The target is a DinB family protein from Terrabacteria group bacterium ANGP1.

Target sequence: MQLCRSTKRPSSGQGGGNVEDRALIQQQLAVSHQIVKQCLGDITEGEAGRVQAAILTPVVWQIGHLALTNTNFIQRAGATSGVTLPARYPELFKTGTGGPANYPPLSEVVKAFDDTHAALMRTVAETKLETPAEGPRGLWKNYSEMFSFANTHRWYHIGKINSLRALLGKPRLFG

Starting nanobody, numbered sequentially along the chain: EVQLVESGGGLVQAGGSLRLSCVASGIDISKHIMAWYRQPPGNERDWVATIFGKLLVYADSVKGRFTVSRDNAKNTLYLQMNSLEPEDTATYYCWDQFNGIWGQGTLVTVSS

Every structure and every change in binding described here is a computational prediction, and none is confirmed by measurement.

Q: In the first trial, the starting nanobody is the parent. How is the thermodynamic favourability of binding affected by L to P at position 55?

A: It is predicted to fall sharply. The binder's L55, in CDR2, rests against I35 on a target helix, whereas the proline variant cannot be placed on the target with confidence. Proline restricts the backbone and lacks an amide hydrogen, so it may distort the loop. The parent stays.

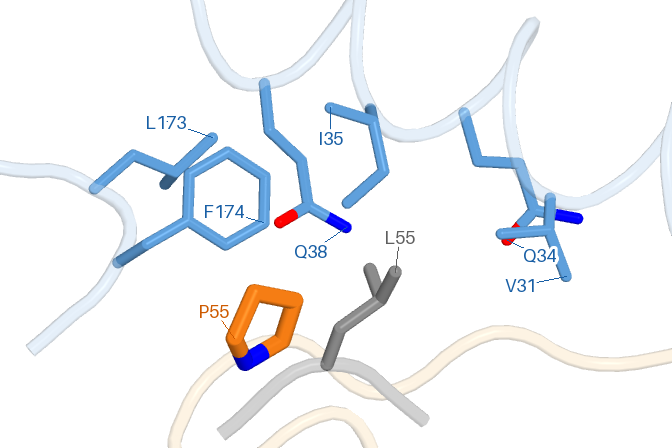
L to P at position 55 near target V31, Q34, I35 and Q38, with the old side chain gray, the new one orange and target residues blue. Throughout, dashed lines are the polar contacts of just the one model drawn; the text follows the consensus of the predictions, so the two can differ.

Q: What is the expected affinity change for H to S at position 32?

A: None to speak of. Neither histidine nor serine at this CDR1 position makes lasting contact with the target. The pose shifts and the binder's W102 loses touch with target R9, at no apparent cost. The parent keeps its histidine.

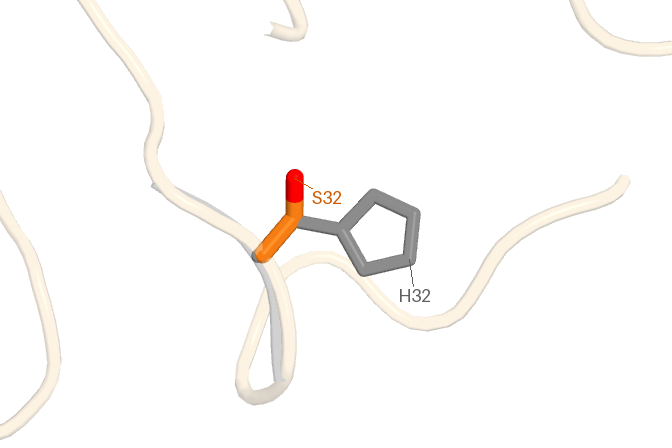
H to S at position 32, with the old binder laid onto the new pose and no target residue close enough to draw.

Q: What is the verdict on H to D at position 32?

A: Neutral, by prediction. Aspartate adds a negative charge but finds no steady partner on the target. The binder moves, and its W102 leaves both target R9 and P10. Two very different replacements now suggest that position 32 contributes little to the interface. H32 remains.

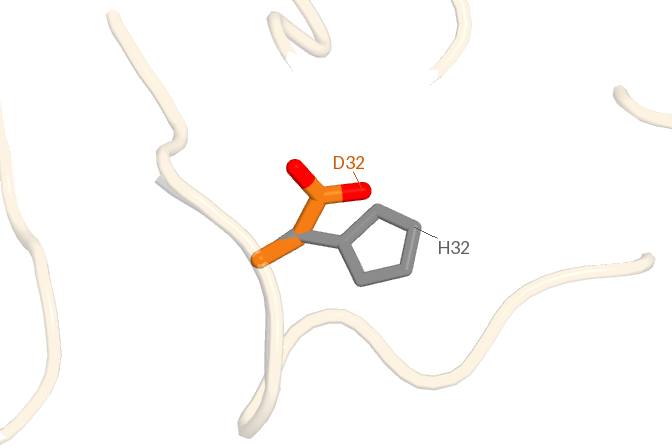
H to D at position 32, with the old binder laid onto the new pose and no target residue within drawing range.

Q: What does T to G at position 50 do to binding?

A: It greatly weakens predicted binding. The binder's T50, in CDR2, lies against target V31, and with glycine no reliable binding arrangement emerges. Removing the side chain probably leaves a gap against the helix and may also loosen the binder's backbone. The parent retains T50.

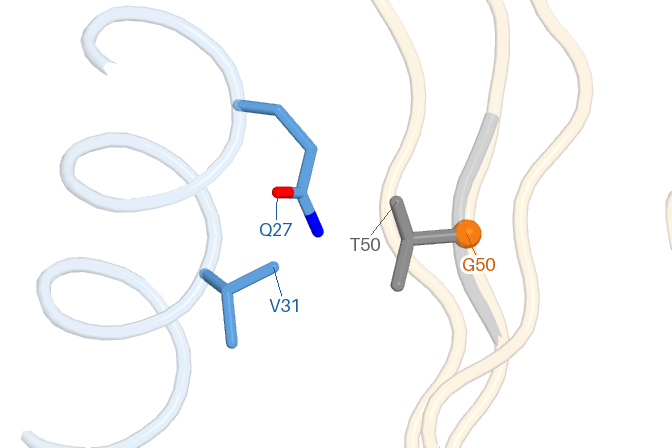
T to G at position 50 beside target Q27 and V31, with the variant laid onto the parent's pose.

Q: Is L to K at position 55 tolerated without loss of affinity?

A: No, a large loss is predicted. Leucine offers target I35 a hydrophobic partner, while the lysine variant has no dependable placement. A long, flexible side chain with a charged tip is plausibly a poor match for this nonpolar spot, since burying a charge is costly. The replacement is dropped.

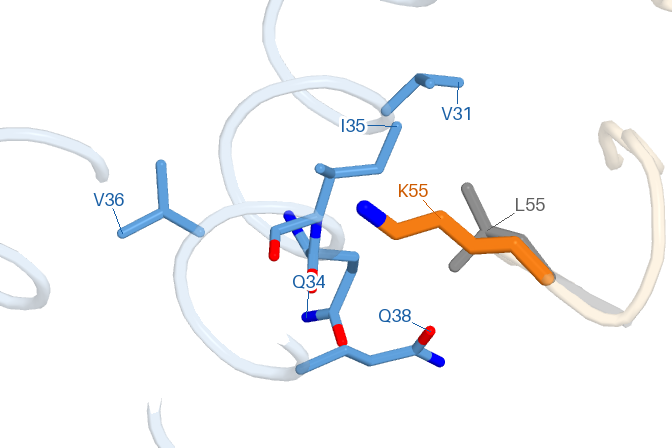
L to K at position 55 near target V31, Q34, I35 and Q38, with the variant laid onto the parent's pose.

Q: What does T to H at position 50 do to the strength of the complex?

A: It weakens the modelled complex severely. Threonine fits against target V31, but with histidine the position of the whole binder becomes uncertain. The ring may be too bulky for the space. Taken with glycine, this suggests a site sensitive to size in both directions. The parent is unchanged.

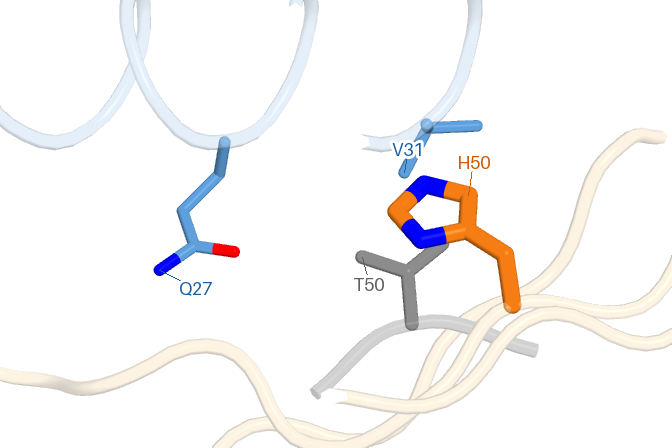
T to H at position 50, shown with target Q27 and V31.

Q: How does L to H at position 55 affect the favourability of binding?

A: It is essentially unaffected in the prediction. Histidine gives up leucine's contact with target I35 and instead leans on Q34 and Q38, hydrogen bonding to both. As the pose adjusts, the binder's T50 meets target Q27, and its F52 meets V31 and Q34. These gains seem only to offset what is lost, and L55 stays.

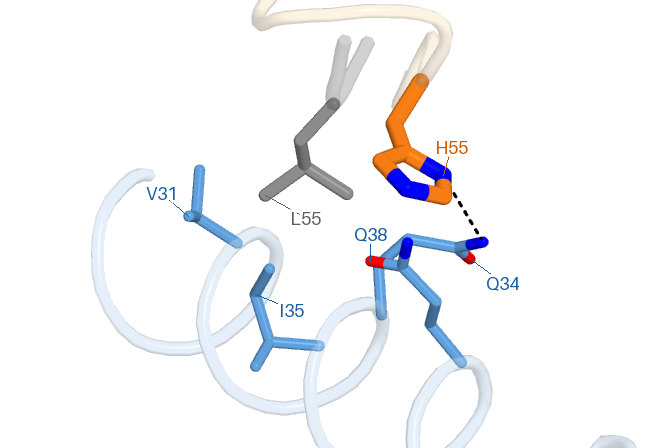
L to H at position 55, shown with target V31, Q34, I35 and Q38.

Q: What affinity change is expected from Q to T at position 97?

A: Little or none. The binder's Q97, in CDR3, hydrogen bonds to target Q27, which the shorter threonine only grazes. The variant adopts a different pose, so the bond is either dispensable or compensated for in the new arrangement. The parent keeps Q97.

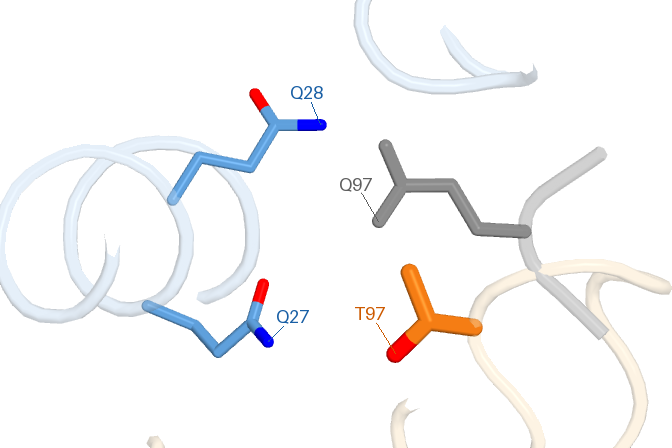
Q to T at position 97, shown with target Q27 and Q28.

Q: What is the verdict on T to R at position 50?

A: Strongly detrimental, as computed. A compact residue touching target V31 becomes a long, charged one, and no trustworthy complex is found. As with histidine, crowding is a likely cause, perhaps worsened by a charge beside a hydrophobic side chain. T50 stays.

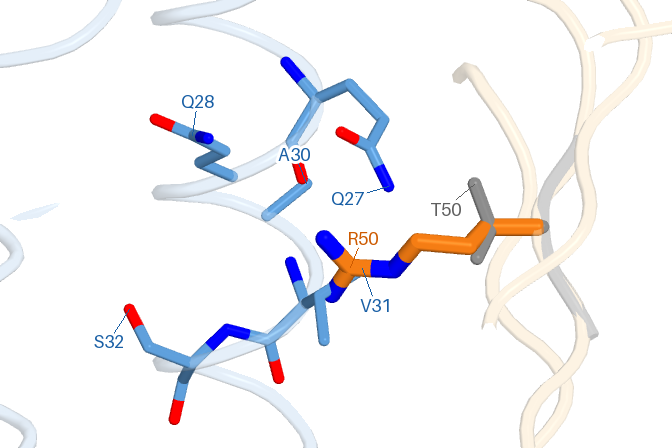
T to R at position 50 near target Q27, A30 and V31, with the variant laid onto the parent's pose.

Q: What does L to V at position 55 do to binding?

A: It greatly strengthens predicted binding. Valine keeps the contact with target I35 and adds Q34. The pose shifts, bringing the binder's Y37 against target V19 and its E44 against the like-charged E20, while binder T50 leaves target V31 and binder W102 leaves R9. A shorter hydrophobic side chain may let the nanobody seat better along the helix, despite those like charges. This variant becomes the parent.

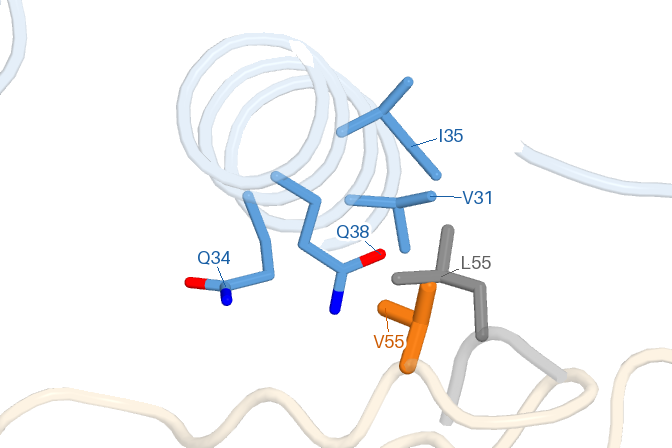
L to V at position 55, shown with target V31, Q34, I35 and Q38.

Q: Is T to S at position 50 tolerated without loss of affinity?

A: No, predicted affinity drops steeply. In the new parent, T50 touches and hydrogen bonds to target Q27, and serine does both too, so the local contacts do not explain the drop. Elsewhere, a shift costs the binder's Y37 its contact with target V19 and its hydrogen bond to Q27, while binder E44 moves from target E20 toward V19. Threonine's methyl group may help hold the pose. The parent keeps T50 along with V55.

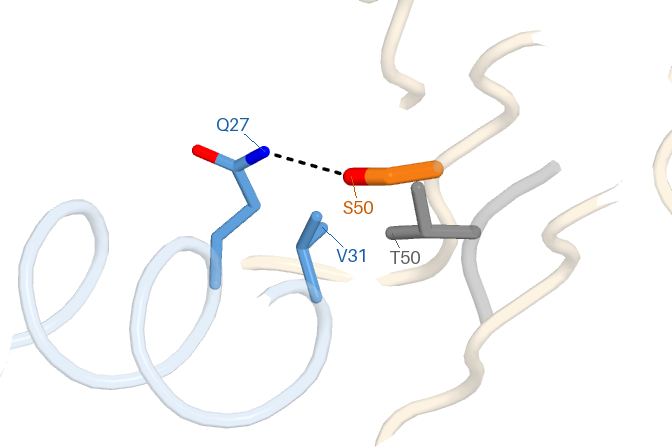
T to S at position 50, shown with target Q27 and V31.

Q: What does F to A at position 98 do to the strength of the complex?

A: Nothing notable is predicted. The binder's F98, in CDR3, lies against Q2 and R5 near the target's N-terminus, and alanine holds no contact. Losing a whole aromatic ring so cheaply suggests that these contacts are peripheral. The replacement is not carried forward.

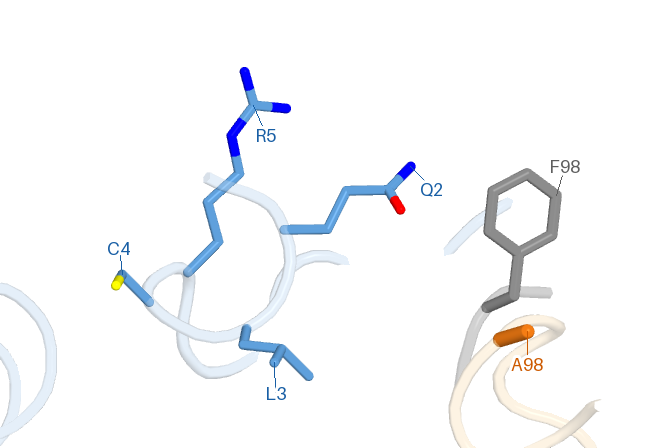
F to A at position 98, shown with target Q2, L3, C4 and R5.

Q: How is the favourability of binding affected by V to F at position 57?

A: It goes down markedly in the prediction. The binder's V57, in CDR2, nestles among target A30, V31 and Q34, whereas the phenylalanine variant yields no convincing complex. Both residues are hydrophobic, so the likely problem is a ring too large for this close fit. V57 remains.

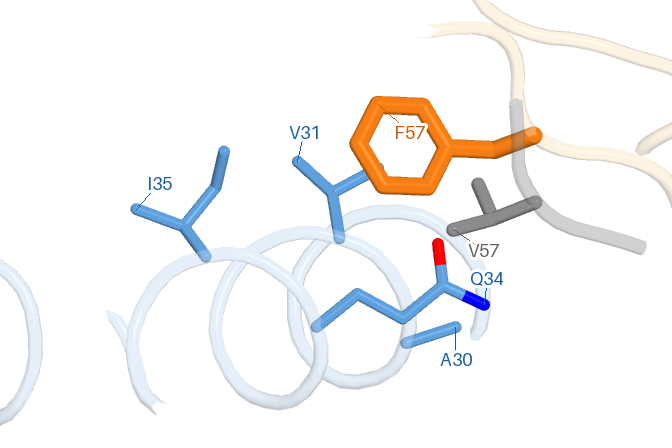
V to F at position 57, shown with target A30, V31, Q34 and I35.

Q: What is the expected affinity change for W to V at position 95?

A: A large decrease. The binder's W95, at the base of CDR3, spans target V19 and L24. With valine, the nanobody has no well-defined place on the target. The small side chain probably cannot replace the reach and broad surface of the indole ring. The parent retains W95.

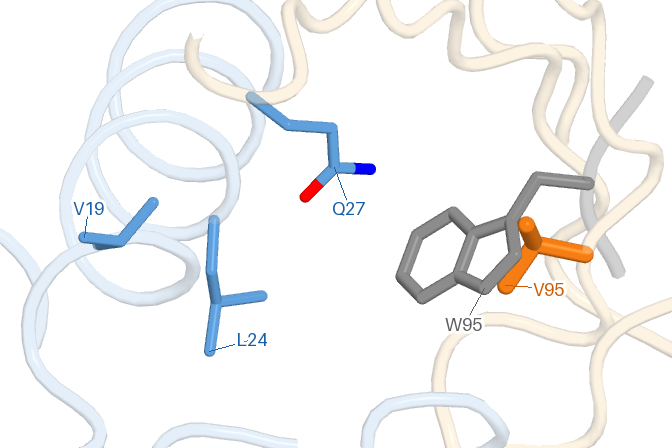
W to V at position 95, shown with target V19, L24 and Q27.

Q: What is the verdict on F to W at position 52?

A: Beneficial, according to the prediction. The binder's F52, in CDR2, only brushes target Q2, but tryptophan settles against V31, I35, W155 and F174. The larger ring appears to exploit a hydrophobic patch that phenylalanine misses in the parent. The pose also shifts, and binder E44 stops pressing against target E20. This variant, carrying V55 and W52, becomes the parent.

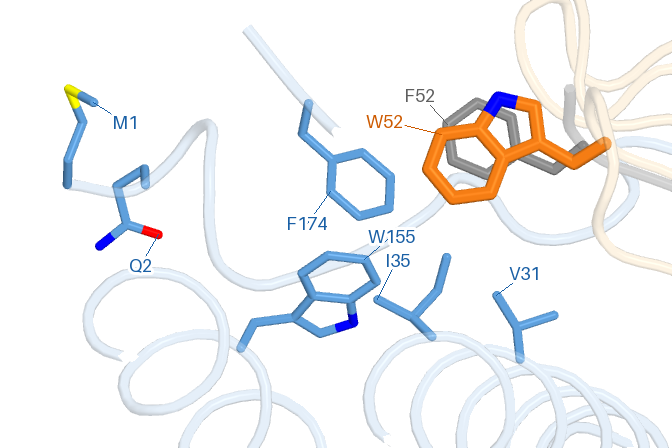
F to W at position 52, shown with target Q2, V31, I35, W155 and F174.

Q: What does K to G at position 54 do to binding?

A: Predicted binding holds steady. The binder's K54, in CDR2, makes only glancing contact with target Q38. With glycine, the pose shifts and the backbone hydrogen bonds to that glutamine. The lysine side chain seems to add little, and the new bond brings no net gain. The parent keeps K54.

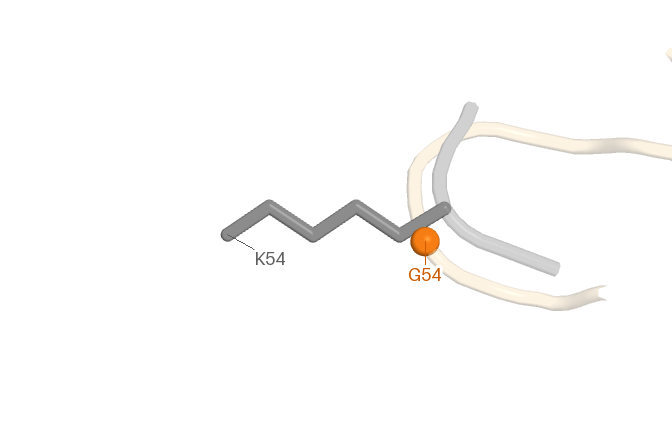
K to G at position 54, with no target residue near enough to draw.

Q: Is W to I at position 95 tolerated without loss of affinity?

A: No, the computed loss is large. W95 rests on target L24, while isoleucine maintains no target contact. In the shifted pose, binder R45 forms a salt bridge with target E20 and binder Q97 lies against Q27, but binder W47 loses Q26. The gains fall short, and, as with valine, hydrophobicity without tryptophan's size seems insufficient. W95 stays.

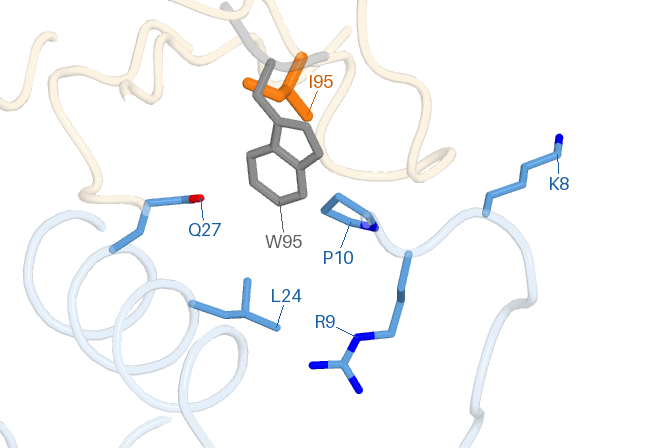
W to I at position 95, shown with target R9, P10, L24 and Q27.

Q: With W52 now in the parent, what does V to F at position 57 do to the strength of the complex?

A: It weakens the predicted complex greatly. V57 still sits among target A30, V31 and Q34, and phenylalanine again leaves the binding arrangement unresolved. The replacement at position 52 apparently opens no room for a ring here. The parent stands.

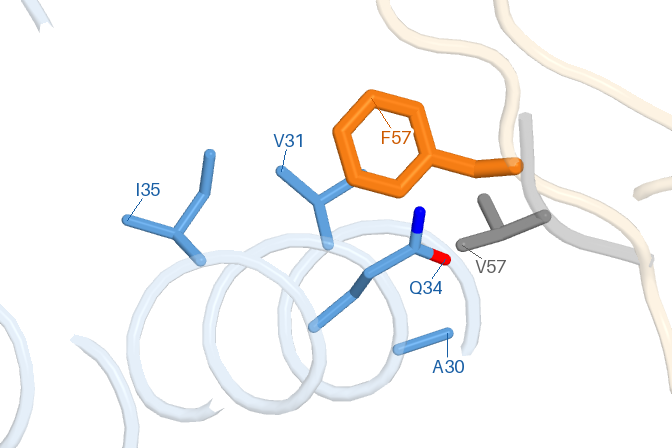
V to F at position 57 in the W52 parent, shown with target A30, V31, Q34 and I35.

The best design overall carries two replacements, L to V at position 55 and F to W at position 52. It is predicted to bind far better than the starting nanobody, and its interface is modelled with confidence.

Final sequence: EVQLVESGGGLVQAGGSLRLSCVASGIDISKHIMAWYRQPPGNERDWVATIWGKVLVYADSVKGRFTVSRDNAKNTLYLQMNSLEPEDTATYYCWDQFNGIWGQGTLVTVSS

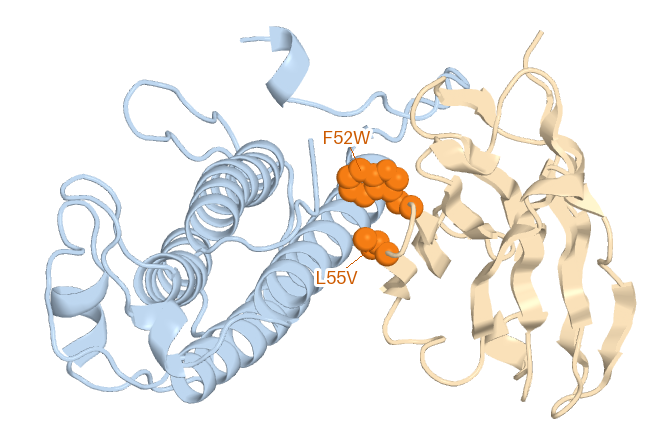
The whole final complex, with the target pale blue, the binder pale orange and the side chains that differ from the start as orange spheres.

The predictions favour a binder that lies along the target's helical surface from V19 to I35, with side chains matched closely in size. They favour tryptophan at binder position 52 for the patch of V31, I35, W155 and F174, and tryptophan at 95 to reach L24. Compact valines suit position 55, against Q34 and I35, and position 57, against A30, V31 and Q34. Position 50 prefers threonine, which hydrogen bonds to target Q27 alongside binder Y37 and Q97.

The framework also contributes, although no trial replaces these residues. Binder W47 covers target A23, Q26, Q27 and A30, while Y37 meets A23, E44 meets V19 and W102 meets P10.

The replacements tried at binder positions 32, 54, 97 and 98 make little predicted difference. The predictions argue against proline or lysine at 55, a bulky ring at 57, smaller aliphatic residues at 95, and either shrinking or enlarging the threonine at 50.